Biochemist: The target is a flagellar protein: MDKIRFQQHIQQLQPTLRQQSIARPSAPTSKQSFSQELEKATSSHQLKISKHASVRLNERNIHIDEKQWQRITDKVFEARSKGVNDSLVLTDQAALIVSAKNATVITAMDRNEAKDQLFTNIDGTIVLT

The starting design is a 63-residue minibinder: PPSGILTRSGLIDLLAQDDDEARDRILAYVRAGRISRSALELYRNAPTDGWPEVNAEVERLAQ

Backbone model:
């Protein structure tokens, strides 16, 4: 068994093998984190996805592609301009609770979960099909 | 102990903060019973799995 496999792993960096899989929080966050926040602030509107929402999207196999994330983002900020801070966003795949004030997806559920829940605690509803 | 009521909007702000400070603030409100019904219902619809102490106190308060 040779250690030279190390060279070929760098390009396909085993998504689960070493530090990237679990040691995500150990990434150098000082300078890079600041630069990333500046870029986000100067680019188009973006939504942060909370850890809780990310886990739920993954567990429910909900895939939202970049085009649909842009549609969601645009509608959330349009609603914010009309005084809606907490939105229920309904898509074909999912229901999301989004805080436009915090630019954050708070939680996510699949449509079966959403079908059985009451949403009496939101400011507005956005339907995207 | 917090002096005001945690509203639905305030809870959402803390959930968006998504860190230990937010957890501790939510926990303090729930322990003091200073949380609105709509905020309590919001939290119970999708509890944060990583906050067992908050979850337990929310269920106690909701009984």

How does it sit?

Structural biologist: These structures and outcomes are all computed, with no binding measured. In the binder's first helix, I12 and L15 rest against target I106, and I12 also meets D86. Binder D13 forms a salt bridge with target K101 and a hydrogen bond with N102. Binder R8, A16, D18, N45 and A46 make further contacts.

Biochemist: Is T48Q better, worse or the same as the start?

Structural biologist: About the same in the prediction, so it is not kept. Glutamine in this binder loop leans on target H52, which threonine only grazes. Binder R8 gains a salt bridge to target D86, while binder A16 loses its backbone hydrogen bond to target K48.

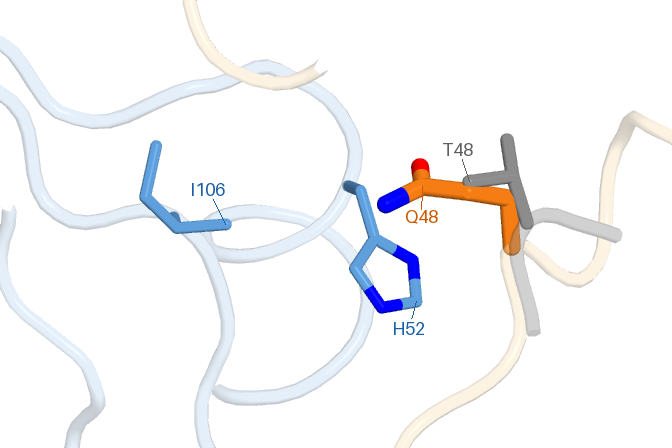
T48Q by target H52 and I106, with the old side chain gray, the new orange and target residues blue. In every panel, a dashed line is a polar contact in that particular model; the discussion ignores those that don't recur across predictions.

Biochemist: Where does S9P stand?

Structural biologist: Behind the start, as modelled. Binder S9 has no steady target contact, yet with proline the binder cannot be placed reliably. Proline may distort the first helix.

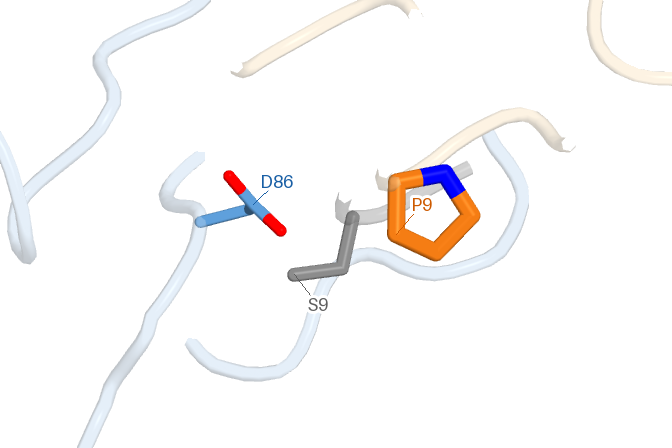
S9P beside target D86.

Biochemist: Does I12K leave binding unchanged?

Structural biologist: No, predicted binding goes down, and the pose becomes uncertain. Lysine might seem a partner for target D86, but isoleucine also covers target I106, where burying a charge is probably costly.

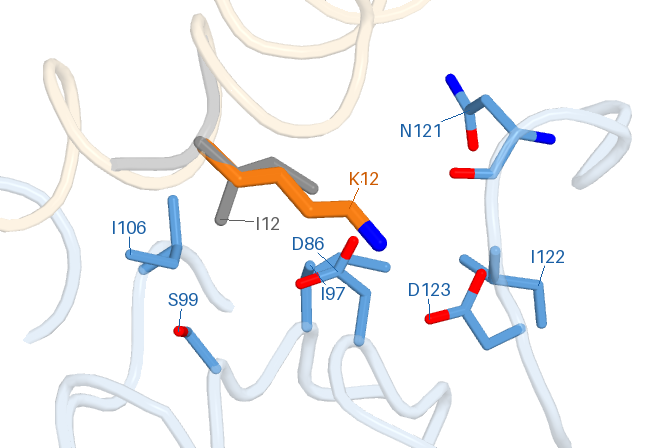
I12K laid onto the earlier pose, near target D86, I97 and I106.

Biochemist: Does R8I/D13E weaken or strengthen the grip?

Structural biologist: It weakens the predicted grip, leaving no dependable pose. The pair alters both R8's contact with target N121 and D13's links to target K101 and N102, so neither swap can be blamed alone.

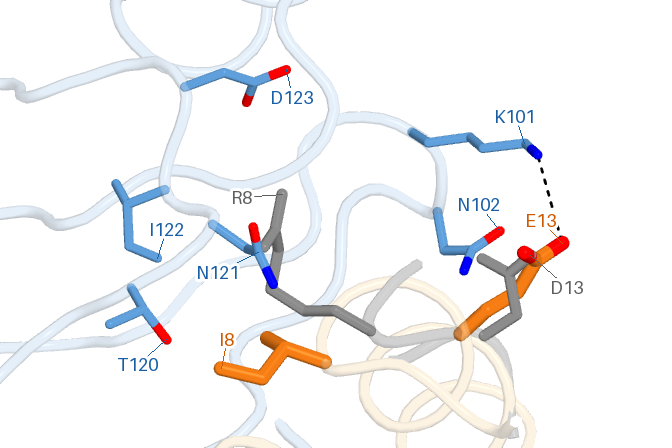
R8I/D13E with target K101, N102 and N121.

Biochemist: In what direction, if any, does A16G move binding?

Structural biologist: Downward in the prediction, with the placement in doubt. Alanine nestles against target N102 and T104. Glycine removes its methyl group and may also loosen the helix.

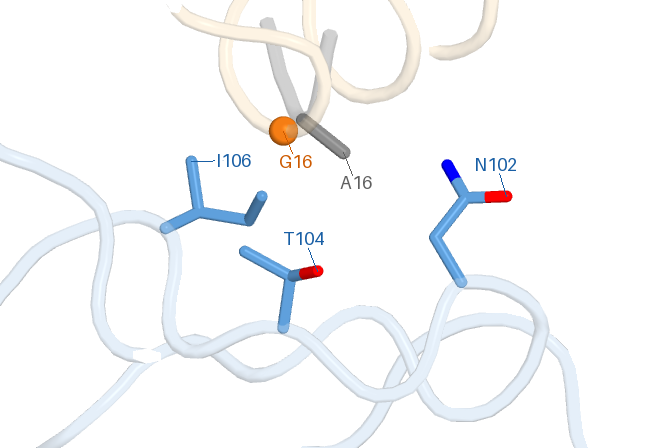
A16G near target N102 and T104.

Biochemist: Is D13L better, worse or the same?

Structural biologist: Predicted to be worse, without a settled pose. Leucine is close to aspartate in size but can neither pair with target K101 nor hydrogen-bond to N102, which likely explains the drop.

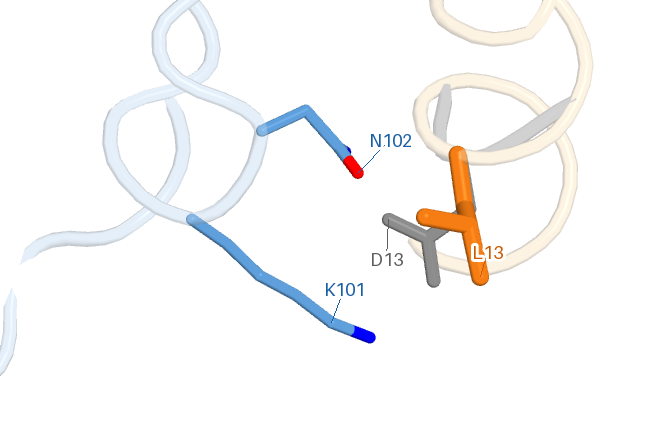
D13L laid onto the earlier pose, by target K101 and N102.

Biochemist: Where does T48V stand against the start?

Structural biologist: Ahead in predicted binding, and it becomes the best design so far. Valine trades threonine's hydroxyl for a methyl and sits against target H52. That nonpolar contact plausibly helps, even though binder A16 again loses its backbone hydrogen bond.

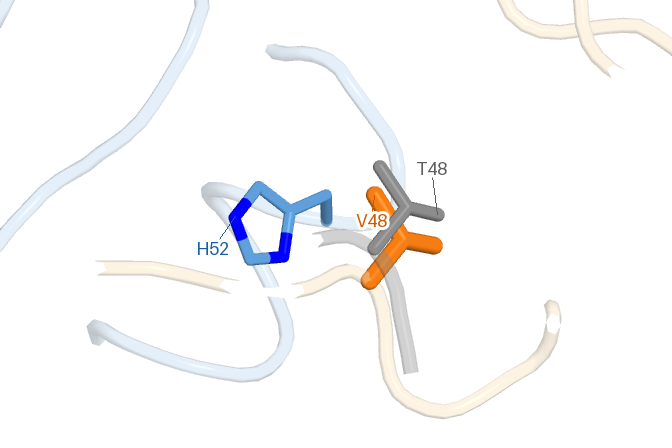
T48V beside target H52.

Biochemist: With V48 carried forward, does N45D leave binding unchanged?

Structural biologist: No, computed binding falls sharply, and the pose is unreliable. N45, in the binder's third helix, touches and hydrogen-bonds to target Q117. Aspartate keeps the shape, so the added charge or lost hydrogen-bond donor is the likely problem.

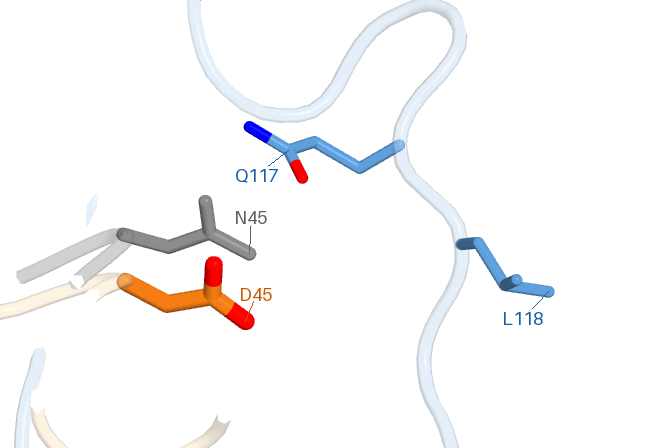
N45D near target Q117 and L118.

Biochemist: Does I12H weaken or strengthen the grip?

Structural biologist: It greatly weakens the modelled grip, and no clear pose emerges. A flat, polar ring probably cannot reproduce isoleucine's fit against target D86 and I106.

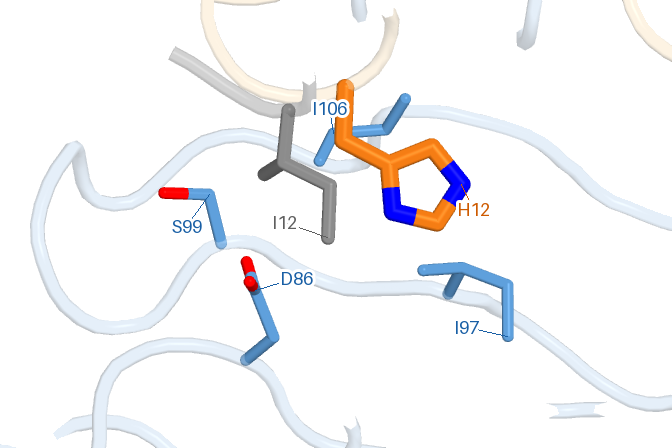
I12H among target D86, I97, S99 and I106.

Biochemist: Which way does I12K move binding on this background?

Structural biologist: Steeply downward in the prediction, again without a trustworthy placement. V48 does not rescue it, which supports a need for nonpolar contact with target I106.

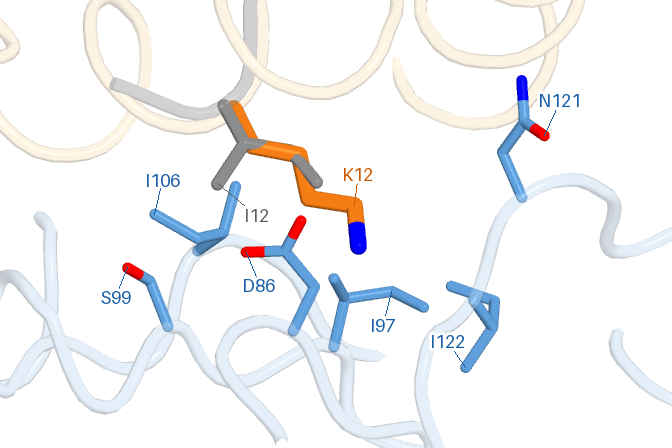
I12K laid onto the earlier pose, near target D86, S99 and I106.

Biochemist: Is V48L better, worse or the same as the best design so far?

Structural biologist: Worse, as computed, with an uncertain pose. Leucine is also nonpolar, but longer and branched farther out, so the spot beside target H52 seems sensitive to shape.

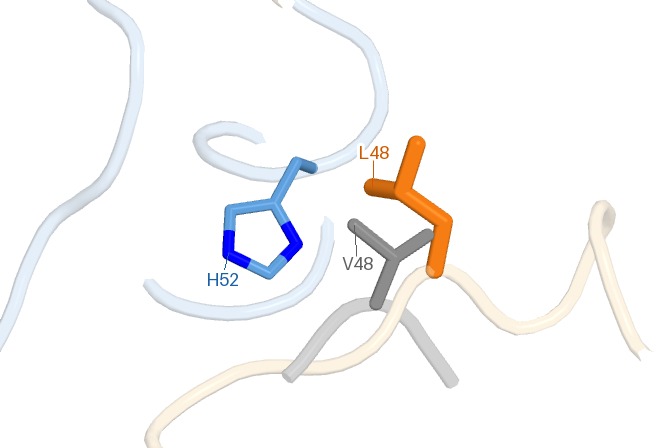
V48L beside target H52.

Biochemist: Where does N45E stand?

Structural biologist: It is predicted to fall behind, and its placement is doubtful. Like aspartate, glutamate replaces the neutral amide facing target Q117 with an acid, which this site appears to disfavor at either length.

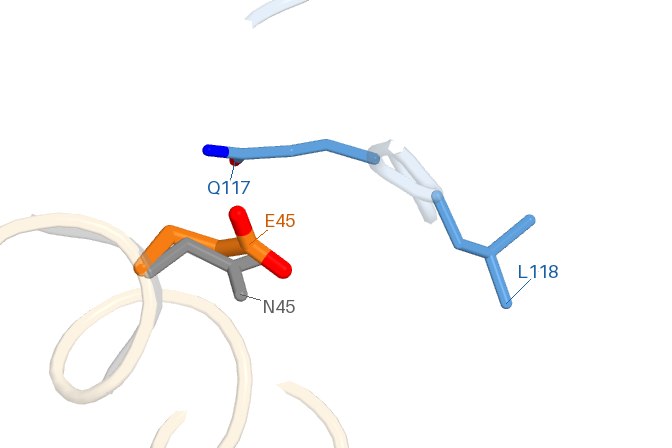
N45E laid onto the earlier pose, by target Q117 and L118.

Biochemist: Does L15V leave binding unchanged?

Structural biologist: No, expected binding drops a long way, with no firm pose. Leucine reaches from the first helix to target I106. Valine may fall short, and it is also less suited to helices.

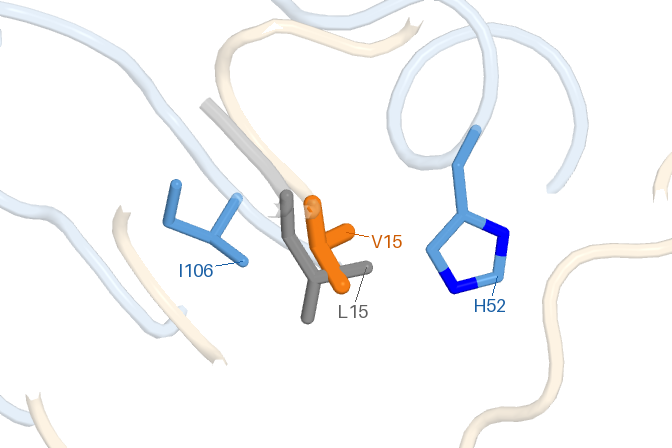
L15V laid onto the earlier pose, near target H52 and I106.

Biochemist: Does D13N weaken or strengthen the grip?

Structural biologist: It weakens the predicted grip severely, leaving the pose unresolved. Asparagine could still hydrogen-bond to target N102 but cannot form the salt bridge with K101. Together with D13L, this suggests the charge matters.

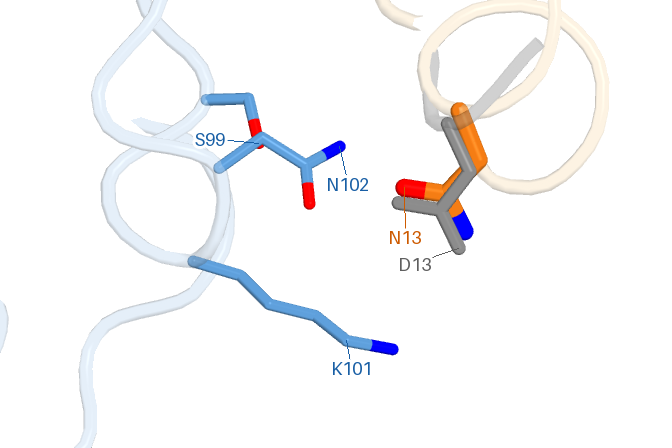
D13N with target S99, K101 and N102.

Biochemist: In what direction does A46E move binding?

Structural biologist: Downward, as modelled, with no reliable placement. In the best design so far, this loop alanine touches target R56 and T107, and its backbone hydrogen-bonds to target H52. Glutamate might pair with R56, but is perhaps too long or too charged for the space.

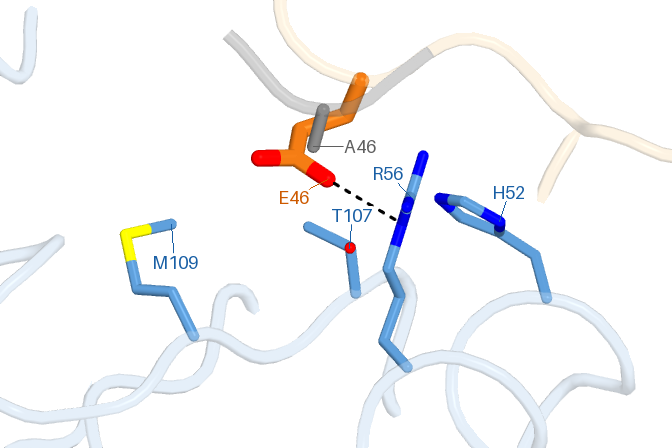
A46E among target H52, R56 and T107.

Biochemist: Is R8S better, worse or the same?

Structural biologist: Better in the prediction, so it is kept alongside V48. Arginine here touches target N121 and I122 and hydrogen-bonds to the backbone of T120. Serine retains only the N121 contact, and binder A46 loses touch with target R56. The contacts do not explain the gain.

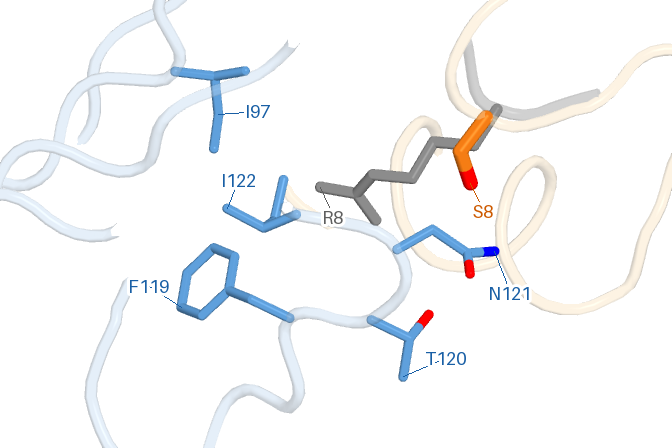
R8S near target T120, N121 and I122.

Biochemist: Where does E41F stand against that design?

Structural biologist: Behind it in predicted binding. E41, in the binder's third helix, only brushes target T120, and phenylalanine finds no steady partner, although binder S38 gains a backbone hydrogen bond to T120. The contacts offer no clear cause.

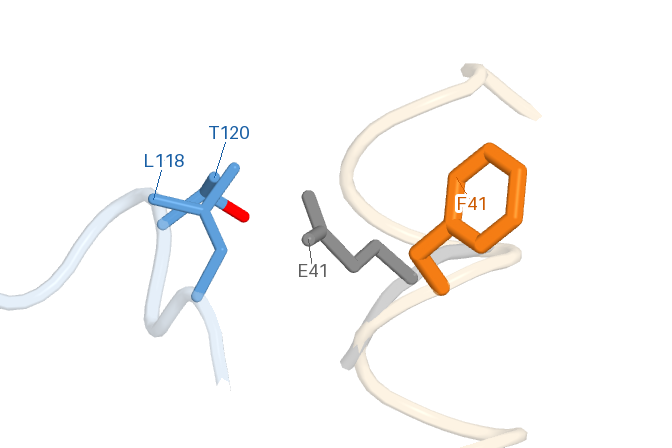
E41F near target L118 and T120.

Biochemist: Does D18Y/D49K leave binding unchanged?

Structural biologist: No, computed binding goes far down, and the pose is uncertain. Both are binder loop positions: D18 lies against target S50 and K51 and hydrogen-bonds to K51's backbone, while D49 sits near the like-charged target E59. Disrupting D18 may outweigh any relief of repulsion, but this round cannot separate the swaps.

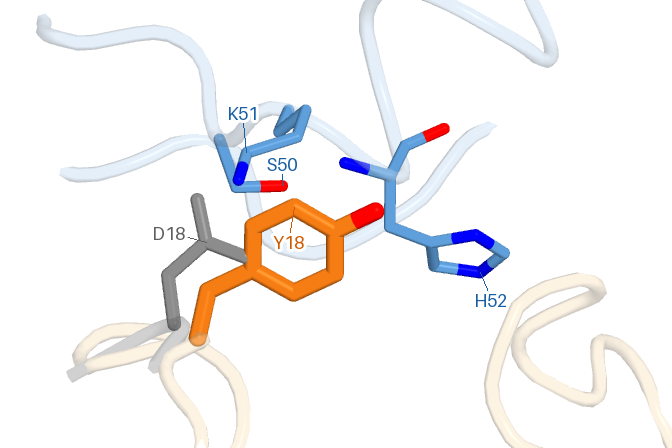
D18Y laid onto the earlier pose, by target S50, K51 and H52.

Biochemist: Does S8A/A46N weaken or strengthen the grip?

Structural biologist: It greatly strengthens the predicted grip, and both swaps are kept. Binder A8 still touches target N121. Binder N46 stays against target T107 and adds a hydrogen bond to it, giving up the backbone bond to H52. Binder D18 gains a backbone hydrogen bond to target K51, though binder D13 now lies near the like-charged target D86. The new bonds and alanine's preference for helices may all help, but neither swap is tested alone.

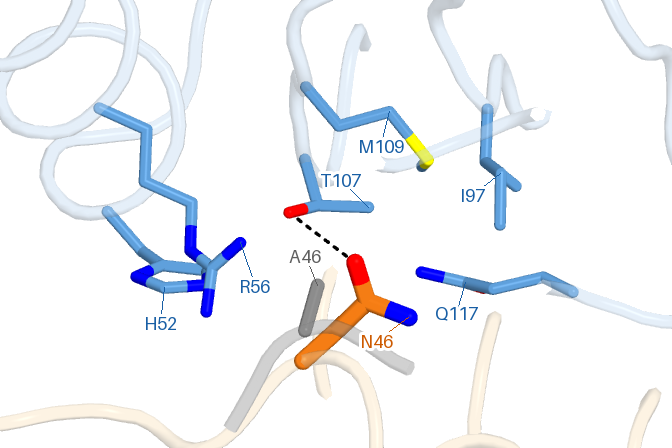
A46N among target H52, R56 and T107.

Biochemist: Which design is best overall?

Structural biologist: The one carrying R8A/A46N/T48V, which has a confidently modelled interface and is predicted to bind far better than the start: PPSGILTASGLIDLLAQDDDEARDRILAYVRAGRISRSALELYRNNPVDGWPEVNAEVERLAQ

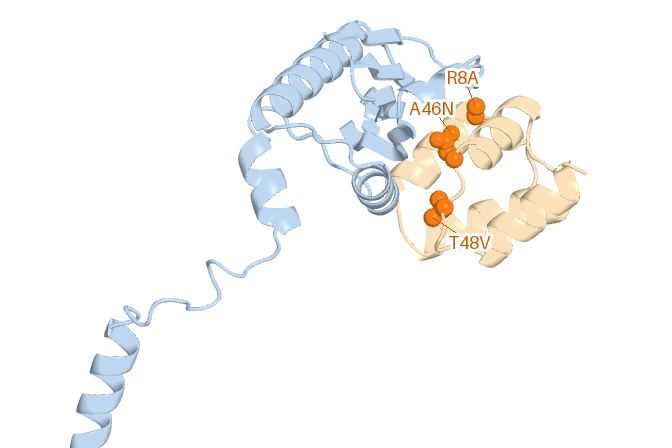
The final complex, with the target pale blue, the binder pale orange and the side chains changed by R8A/A46N/T48V as orange spheres.

Biochemist: What does this target want from a binder?

Structural biologist: The predictions favor a first helix with nonpolar I12 and L15 against target I106, negatively charged D13 at target K101 and N102, and A16's methyl by target N102 and T104. A small residue suits binder position 8, beside target N121. Beyond that helix, they favor neutral N45 at target Q117 and compact V48 at target H52. Binder D18 at target K51 and binder N46 at target T107 also look useful, though both are judged from paired swaps.

They disfavor proline at binder position 9, lysine or histidine at 12, losing the charge at 13, shortening 15, glycine at 16, phenylalanine at 41, acids at 45 or 46, and leucine at 48. A nearby opposite charge on the target is not enough to justify adding a charge, and even conservative swaps can cost much of the predicted binding.